User: The site I want to bind is a largely greasy, methionine-rich patch on a fungal cutinase from Sordariomycetes, with polar groups scattered among the oily ones. A binder has to cover the grease without stranding those polar groups. My starting point is a nanobody.
Target, cutinase: MKTAAITTALLAALAAANPIEVRQASGCKAFTLLFARGTTEMGTLGSVVGPSLQTNTQSALGADQVTVEGVSYPADMGGIMSESTGSGPGSVAMANQANSWLQKCPSTKLILTGYSQGGMVVHNAAKKLSGKPIVAAVTFGDPFKGQAVTGVATGKFKSFCATGDSVCSAGGCASSGGCTSTSASGHIGYGSDTKAAASFIKTAVA
Starting nanobody: DVQLQASGGGSVQAGGSLRLSCVASQNVSKFYFSGWYRQVPGSQRERVALIHRDMTEYAGSVEGRFTISRDNAKNSIYLQMNNLKPEDSAVYYCRAFDGRNYWGQGTQVTVSS
How does it meet the site, and what do the verdicts rest on?

Expert: In the predicted complex, the binder's Y32 and F33 (CDR1) and F97 (CDR3) bring aromatic rings to the target's I80, M81, S84, M120, P143, F144 and V167. L50, H52 and M55 (CDR2) cover the target's M77, I80 and M81 between them, while the side chain of N101 (CDR3) hydrogen-bonds to the backbone of S84. The structures and the outcomes alike are computed from modelled interfaces; no experiment stands behind them.

User: Start with Y32N/F97A, one swap in CDR1 and one in CDR3. Is that candidate worse at binding cutinase than the parent?

Expert: Yes, it is predicted to be worse, so the parent stays. Y32 touches the target's I80, M120, P143 and V167 and hydrogen-bonds to the backbone of Q117; F97 sits against S84, M120 and F144. The candidate's own placement is too uncertain to read new contacts. A likely reason is the loss of two aromatic rings from a greasy surface, though the pair can't be split.

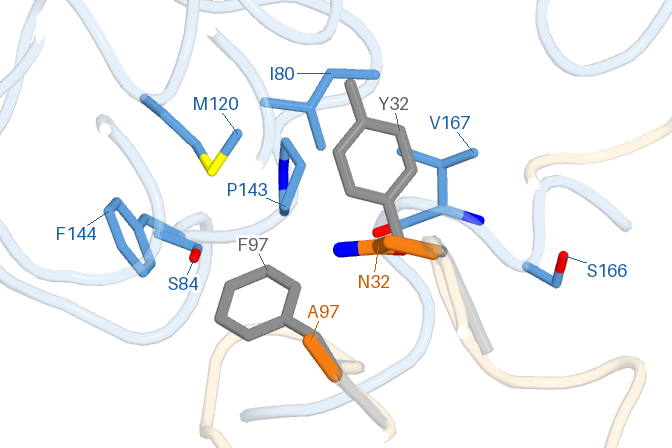
Y32N/F97A laid onto the parent's pose, with old side chains gray, new ones orange and target residues, including I80, M120 and F144, blue. These views use one predicted model apiece and draw its polar contacts as dashes; the text follows the consensus of the predictions, so the two can differ.

User: Now two CDR2 swaps, H52Y/M55L. If they were made, would binding suffer?

Expert: No, it is predicted to hold about steady, and the parent is kept. H52 touches only I80 on the target; Y52 reaches T39 and M77 as well. M55 touches T40 and M77, and L55 keeps just M77. The gains and losses may roughly cancel.

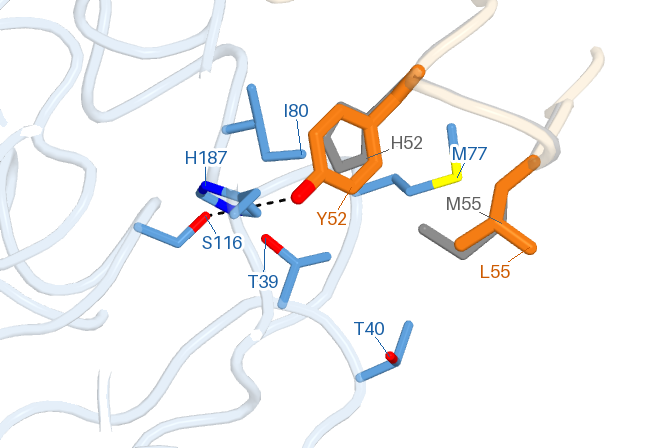
H52Y/M55L beside the target's T39, T40, M77 and I80.

User: Next is K30R/F97E, a CDR1 swap that keeps its positive charge and a CDR3 swap that introduces a negative one. Is it a stronger binder?

Expert: No, it's predicted to be a weaker binder, and the parent stands. K30 has only a marginal contact with the target's S166, whereas F97 lies against S84, M120 and F144. The model can't place the new side chains reliably. The suspicion falls on E97, since a charge is poorly suited to oily neighbors, but K30R was not tested apart from it.

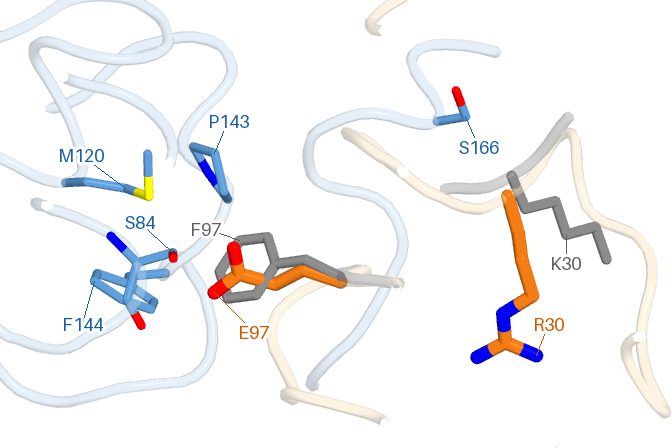
K30R/F97E laid onto the parent's pose, near the target's S84, M120, F144 and S166.

User: What if F97 stays aromatic but grows? Explain how T56A/F97W changes binding.

Expert: It erodes predicted binding, so neither swap is carried forward. T56, in CDR2, only grazes the target's M77, while F97 has the fuller contact with S84, M120 and F144. No dependable pose shows where W97 goes. Tryptophan's extra bulk may not fit there, though T56A could also contribute.

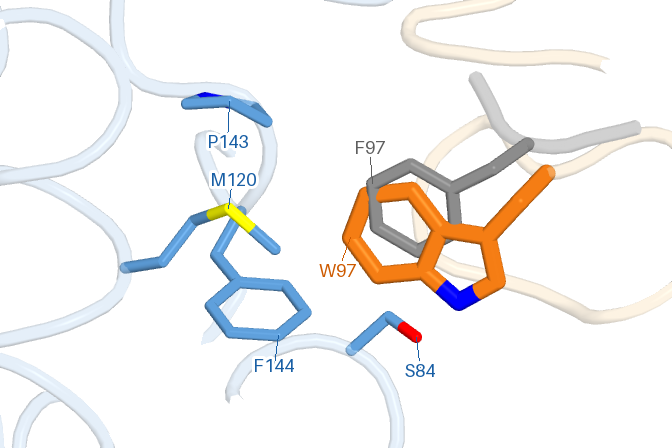
F97W beside the target's S84, M120, P143 and F144.

User: I'm deciding whether to order F33L/N101D, which changes CDR1 and CDR3. Does it bind better or worse than the parent?

Expert: Worse; predicted binding drops, and the parent is unchanged. F33 covers the target's I80, M81 and S84, and the side chain of N101 hydrogen-bonds to the backbone of S84. The new contacts can't be read with confidence. Losing a ring at 33 or adding a charge at 101 could each hurt, and this pair doesn't say which does.

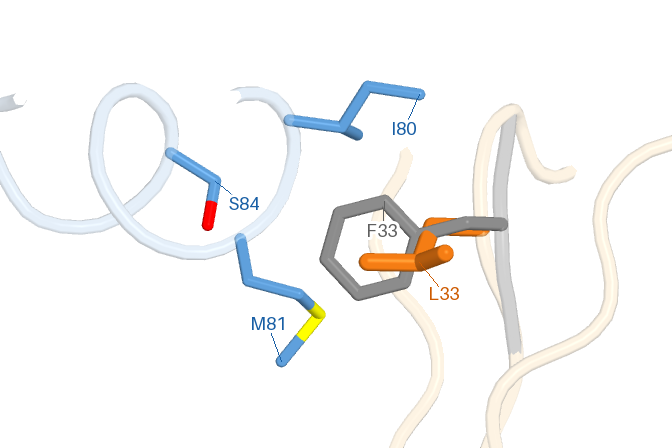
F33L laid onto the parent's pose, facing the target's I80, M81 and S84.

User: Back to position 32, with a CDR2 partner: Y32S/R53Y. Is this candidate worse than the parent?

Expert: Yes, the prediction has it worse, and the parent remains. Y32 holds the contacts with I80, M120, P143 and V167 and the hydrogen bond to Q117's backbone; R53 has only slight contact with the target's H187 and I188. The candidate's pose is unresolved. Serine is too small to replace tyrosine's ring, which may explain the drop, but R53Y can't be cleared.

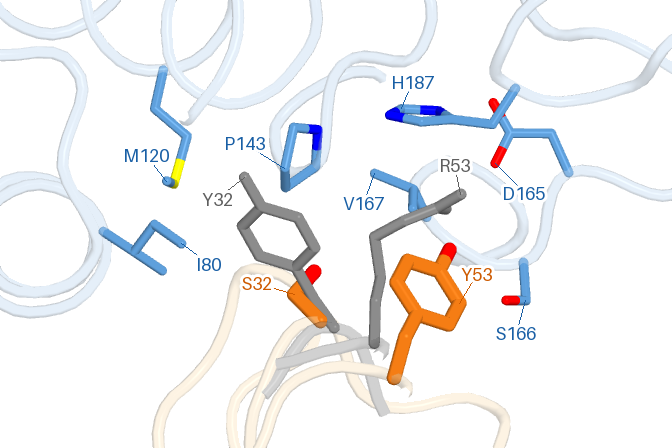
Y32S/R53Y laid onto the parent's pose, near the target's I80, P143, V167 and H187.

User: Perhaps greasy side chains without rings will do. If Y32V/F33M were made in CDR1, would binding suffer?

Expert: Yes, binding is expected to suffer, so Y32 and F33 both stay. Together they cover the target's I80, M81, S84, M120, P143 and V167. The replacements have no trustworthy placement. Both are nonpolar, so greasiness alone does not seem to be enough; the missing aromatic surface is a plausible cause, with the two positions still entangled.

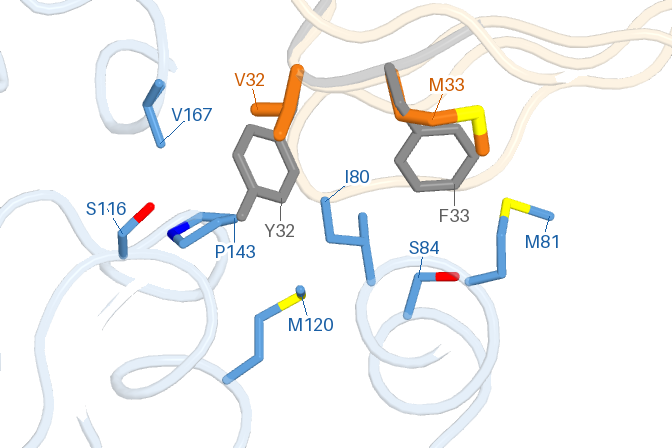
Y32V/F33M laid onto the parent's pose, near the target's I80, M81, M120 and V167.

User: Then keep the ring at 33 and add a hydroxyl: F33Y/M55L. Is it a stronger binder?

Expert: No, it's predicted to be a weaker one, and the parent holds. F33 lies against the target's I80, M81 and S84; M55 touches T40 and M77. Neither new side chain is confidently placed. M55L was tolerated alongside H52Y, so F33Y is the likelier problem, perhaps because its added polar group sits poorly near I80 and M81. That remains an inference.

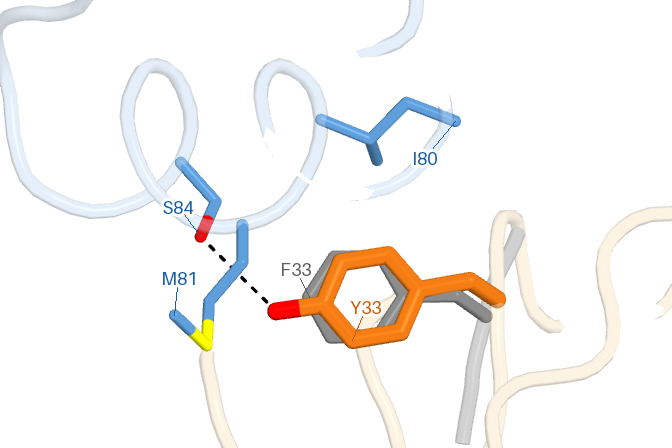
F33Y beside the target's I80, M81 and S84.

User: Now the reverse at 32, removing a hydroxyl but keeping the ring. Explain how K30N/Y32F changes binding.

Expert: It boosts predicted binding, and both swaps enter the parent. F32 keeps the contacts with the target's I80, M120, P143 and V167 but gives up the hydrogen bond to Q117's backbone. N30 now rests against A170, where K30 had only a marginal contact with S166. Shedding the lysine's charge while gaining that contact may help, though the swaps were made together.

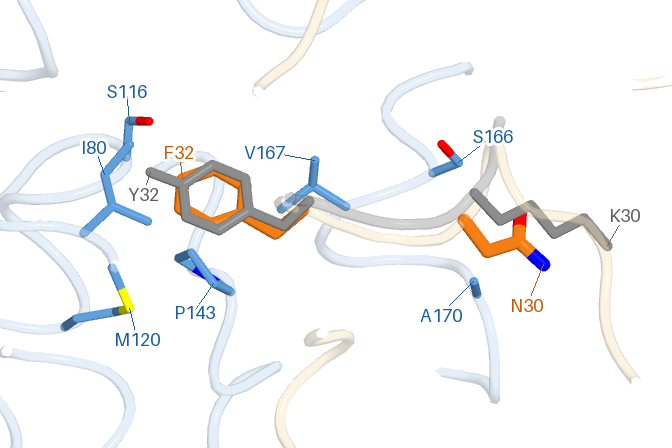
K30N/Y32F beside the target's I80, M120, V167 and A170.

User: With N30 and F32 in the parent, I'm weighing an order for F32Y/D98Y, which restores the tyrosine and changes CDR3. Better or worse?

Expert: Better; binding is predicted to improve, and Y32 and Y98 join N30 in the parent. Y32 regains the hydrogen bond to Q117's backbone and keeps its greasy contacts. D98 had used its own backbone to hydrogen-bond to the target's K145; Y98 instead bonds to S169 and covers A170. Nearby, F97 gains P143 and loses M120. Tyrosine's mix of ring and hydroxyl suits such mixed surroundings, but the gain can't be assigned to one swap.

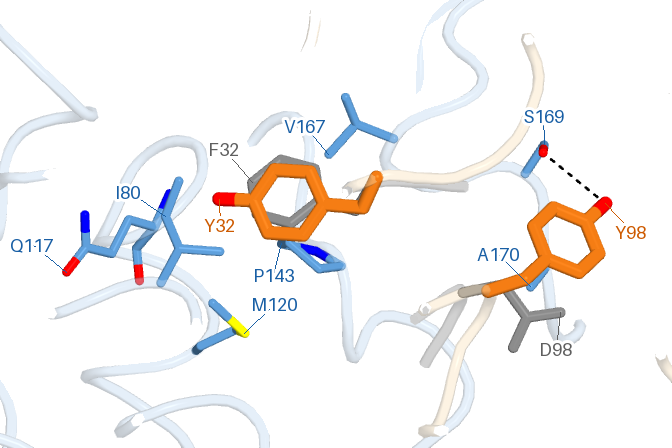
F32Y/D98Y beside the target's I80, Q117, S169 and A170.

User: Returning to CDR2, is H52Y/E57D worse at binding than this new parent?

Expert: No, it is predicted to be equivalent, so H52 and E57 stay. Y52 again adds T39 and M77 to the I80 contact, and D57 still touches M77 as E57 did. The extra contacts bring no visible benefit, and the contact list doesn't say why.

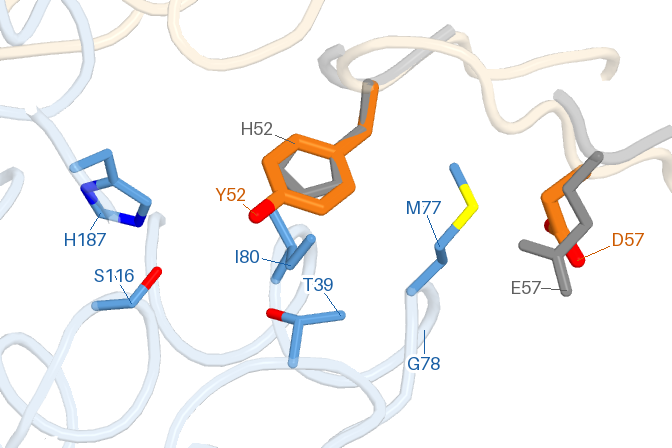
H52Y/E57D beside the target's T39, M77 and I80.

User: If S29N in CDR1 and N101Y in CDR3 were made together, would binding suffer?

Expert: Yes, and badly: the predicted drop is large, and the parent is kept. N29 gains a hydrogen bond from its backbone to the target's S166. Y101, however, gives up N101's bond to S84's backbone for one to M81's backbone, and touches S84 and T85. R95 also loses its hydrogen bond to S84. Tyrosine's size may disturb this polar corner, although S29N came along with it.

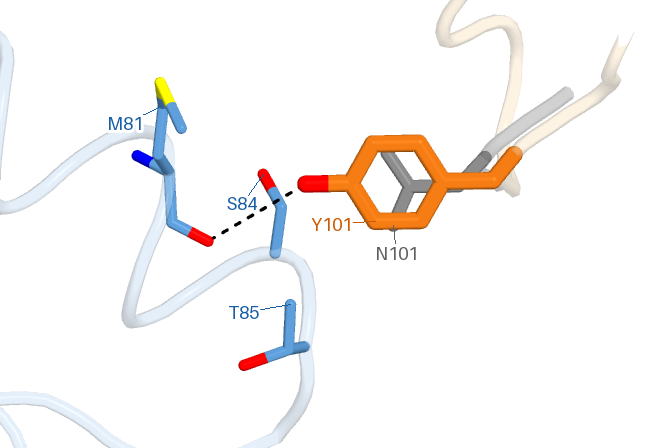
N101Y beside the target's M81, S84 and T85.

User: L50Q/G99L makes a CDR2 residue polar and a CDR3 glycine bulky. Is it a stronger binder?

Expert: No, it's predicted to be far weaker, and the parent stands. L50 lies against the target's M77 and M81, while G99 is only lightly in touch with P143, F144, Q147 and A170. The candidate's pose is not reliable. A polar side chain against methionines, or new bulk at 99, could be to blame; the pair leaves that open.

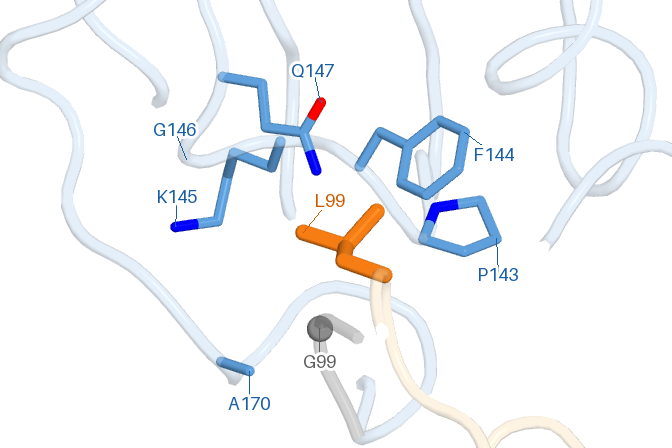
G99L laid onto the parent's pose, near the target's P143, F144, Q147 and A170.

User: Try the opposite at 50, a large aromatic, with a charge removed from CDR3. Explain how L50W/R95N changes binding.

Expert: It boosts predicted binding, and W50 and N95 are carried forward. W50 meets the same two target residues as L50, M77 and M81. R95 gives up its hydrogen bond to S84, and N95 has no lasting contact with the target. Tryptophan's broader nonpolar surface may cover the methionines better, but the contacts alone don't prove it, nor do they separate the swaps.

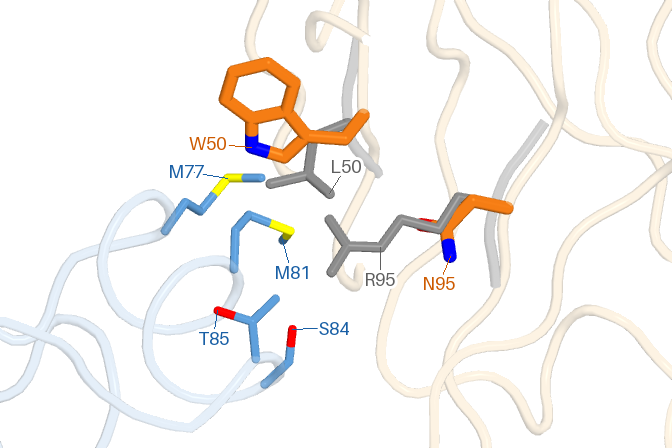
L50W/R95N beside the target's M77, M81 and S84.

User: I'm deciding whether to order H52I/E57D, built on that parent. Does it bind better or worse?

Expert: Better; binding is predicted to improve, and I52 and D57 join the parent. I52 keeps H52's contacts with the target's M77 and I80, D57 lets go of M77, and the unchanged R53 gains contact with H187. A nonpolar side chain is a natural match for M77 and I80, so I52 may be the helpful part, but E57D was not tried alone.

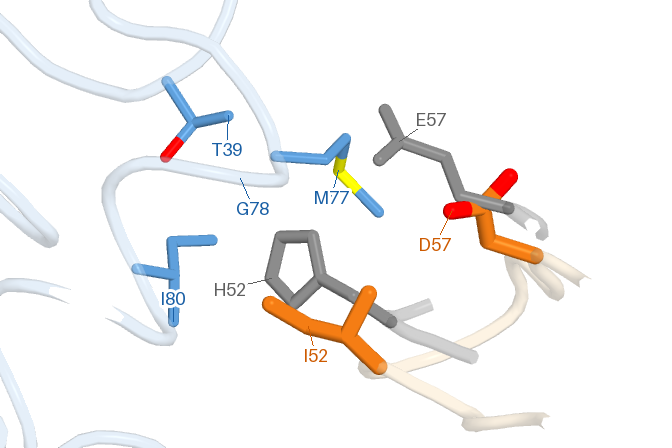
H52I/E57D beside the target's T39, M77 and I80.

User: So which design is the overall best, and how does it compare with the start?

Expert: It is this last parent, carrying K30N, L50W, H52I, E57D, R95N and D98Y, with Y32 back in place. It is predicted to bind far better than the start, through a confidently modelled interface. Whether it binds in reality is unknown.
Final nanobody: DVQLQASGGGSVQAGGSLRLSCVASQNVSNFYFSGWYRQVPGSQRERVAWIIRDMTDYAGSVEGRFTISRDNAKNSIYLQMNNLKPEDSAVYYCNAFYGRNYWGQGTQVTVSS

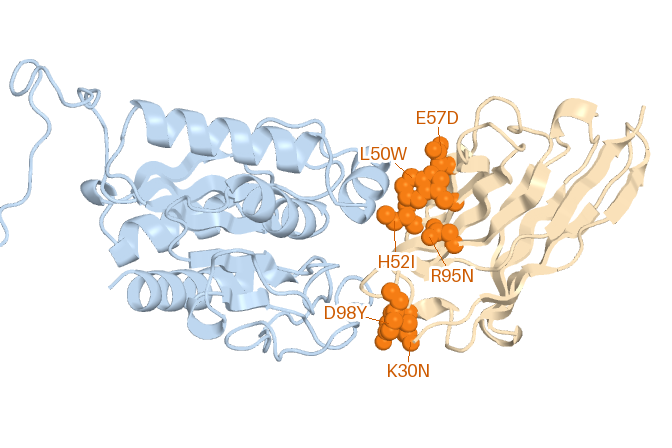
The whole final complex, with cutinase pale blue, the nanobody pale orange and the side chains that differ from the start as orange spheres.

User: What does this target want from a binder?

Expert: The predictions favor aromatic rings at the center. At 32, tyrosine and phenylalanine both appear in improved designs, while N, S and V appear only in weaker ones. Keep F33 and F97: every replacement tried at either came with a predicted loss, including the close relatives F33Y and F97W, though always with a partner swap.

In CDR2, the target's M77, I80 and M81 favor nonpolar side chains: W at 50 and I at 52. Tyrosine at 52 is tolerated without gain, and M55 is a sound choice. At the edge, N30 and Y98 suit the neighborhood of A170, and N101 is worth keeping for its hydrogen bonding to S84, since D and Y there both accompany losses.

Avoid putting charge at 97, and be wary of a polar side chain at 50 or bulk at 99, a pair whose effects were never separated. Contacts from E57 and R95 look dispensable in the final setting. Because the swaps came in pairs, these are leanings to test one at a time, not settled rules.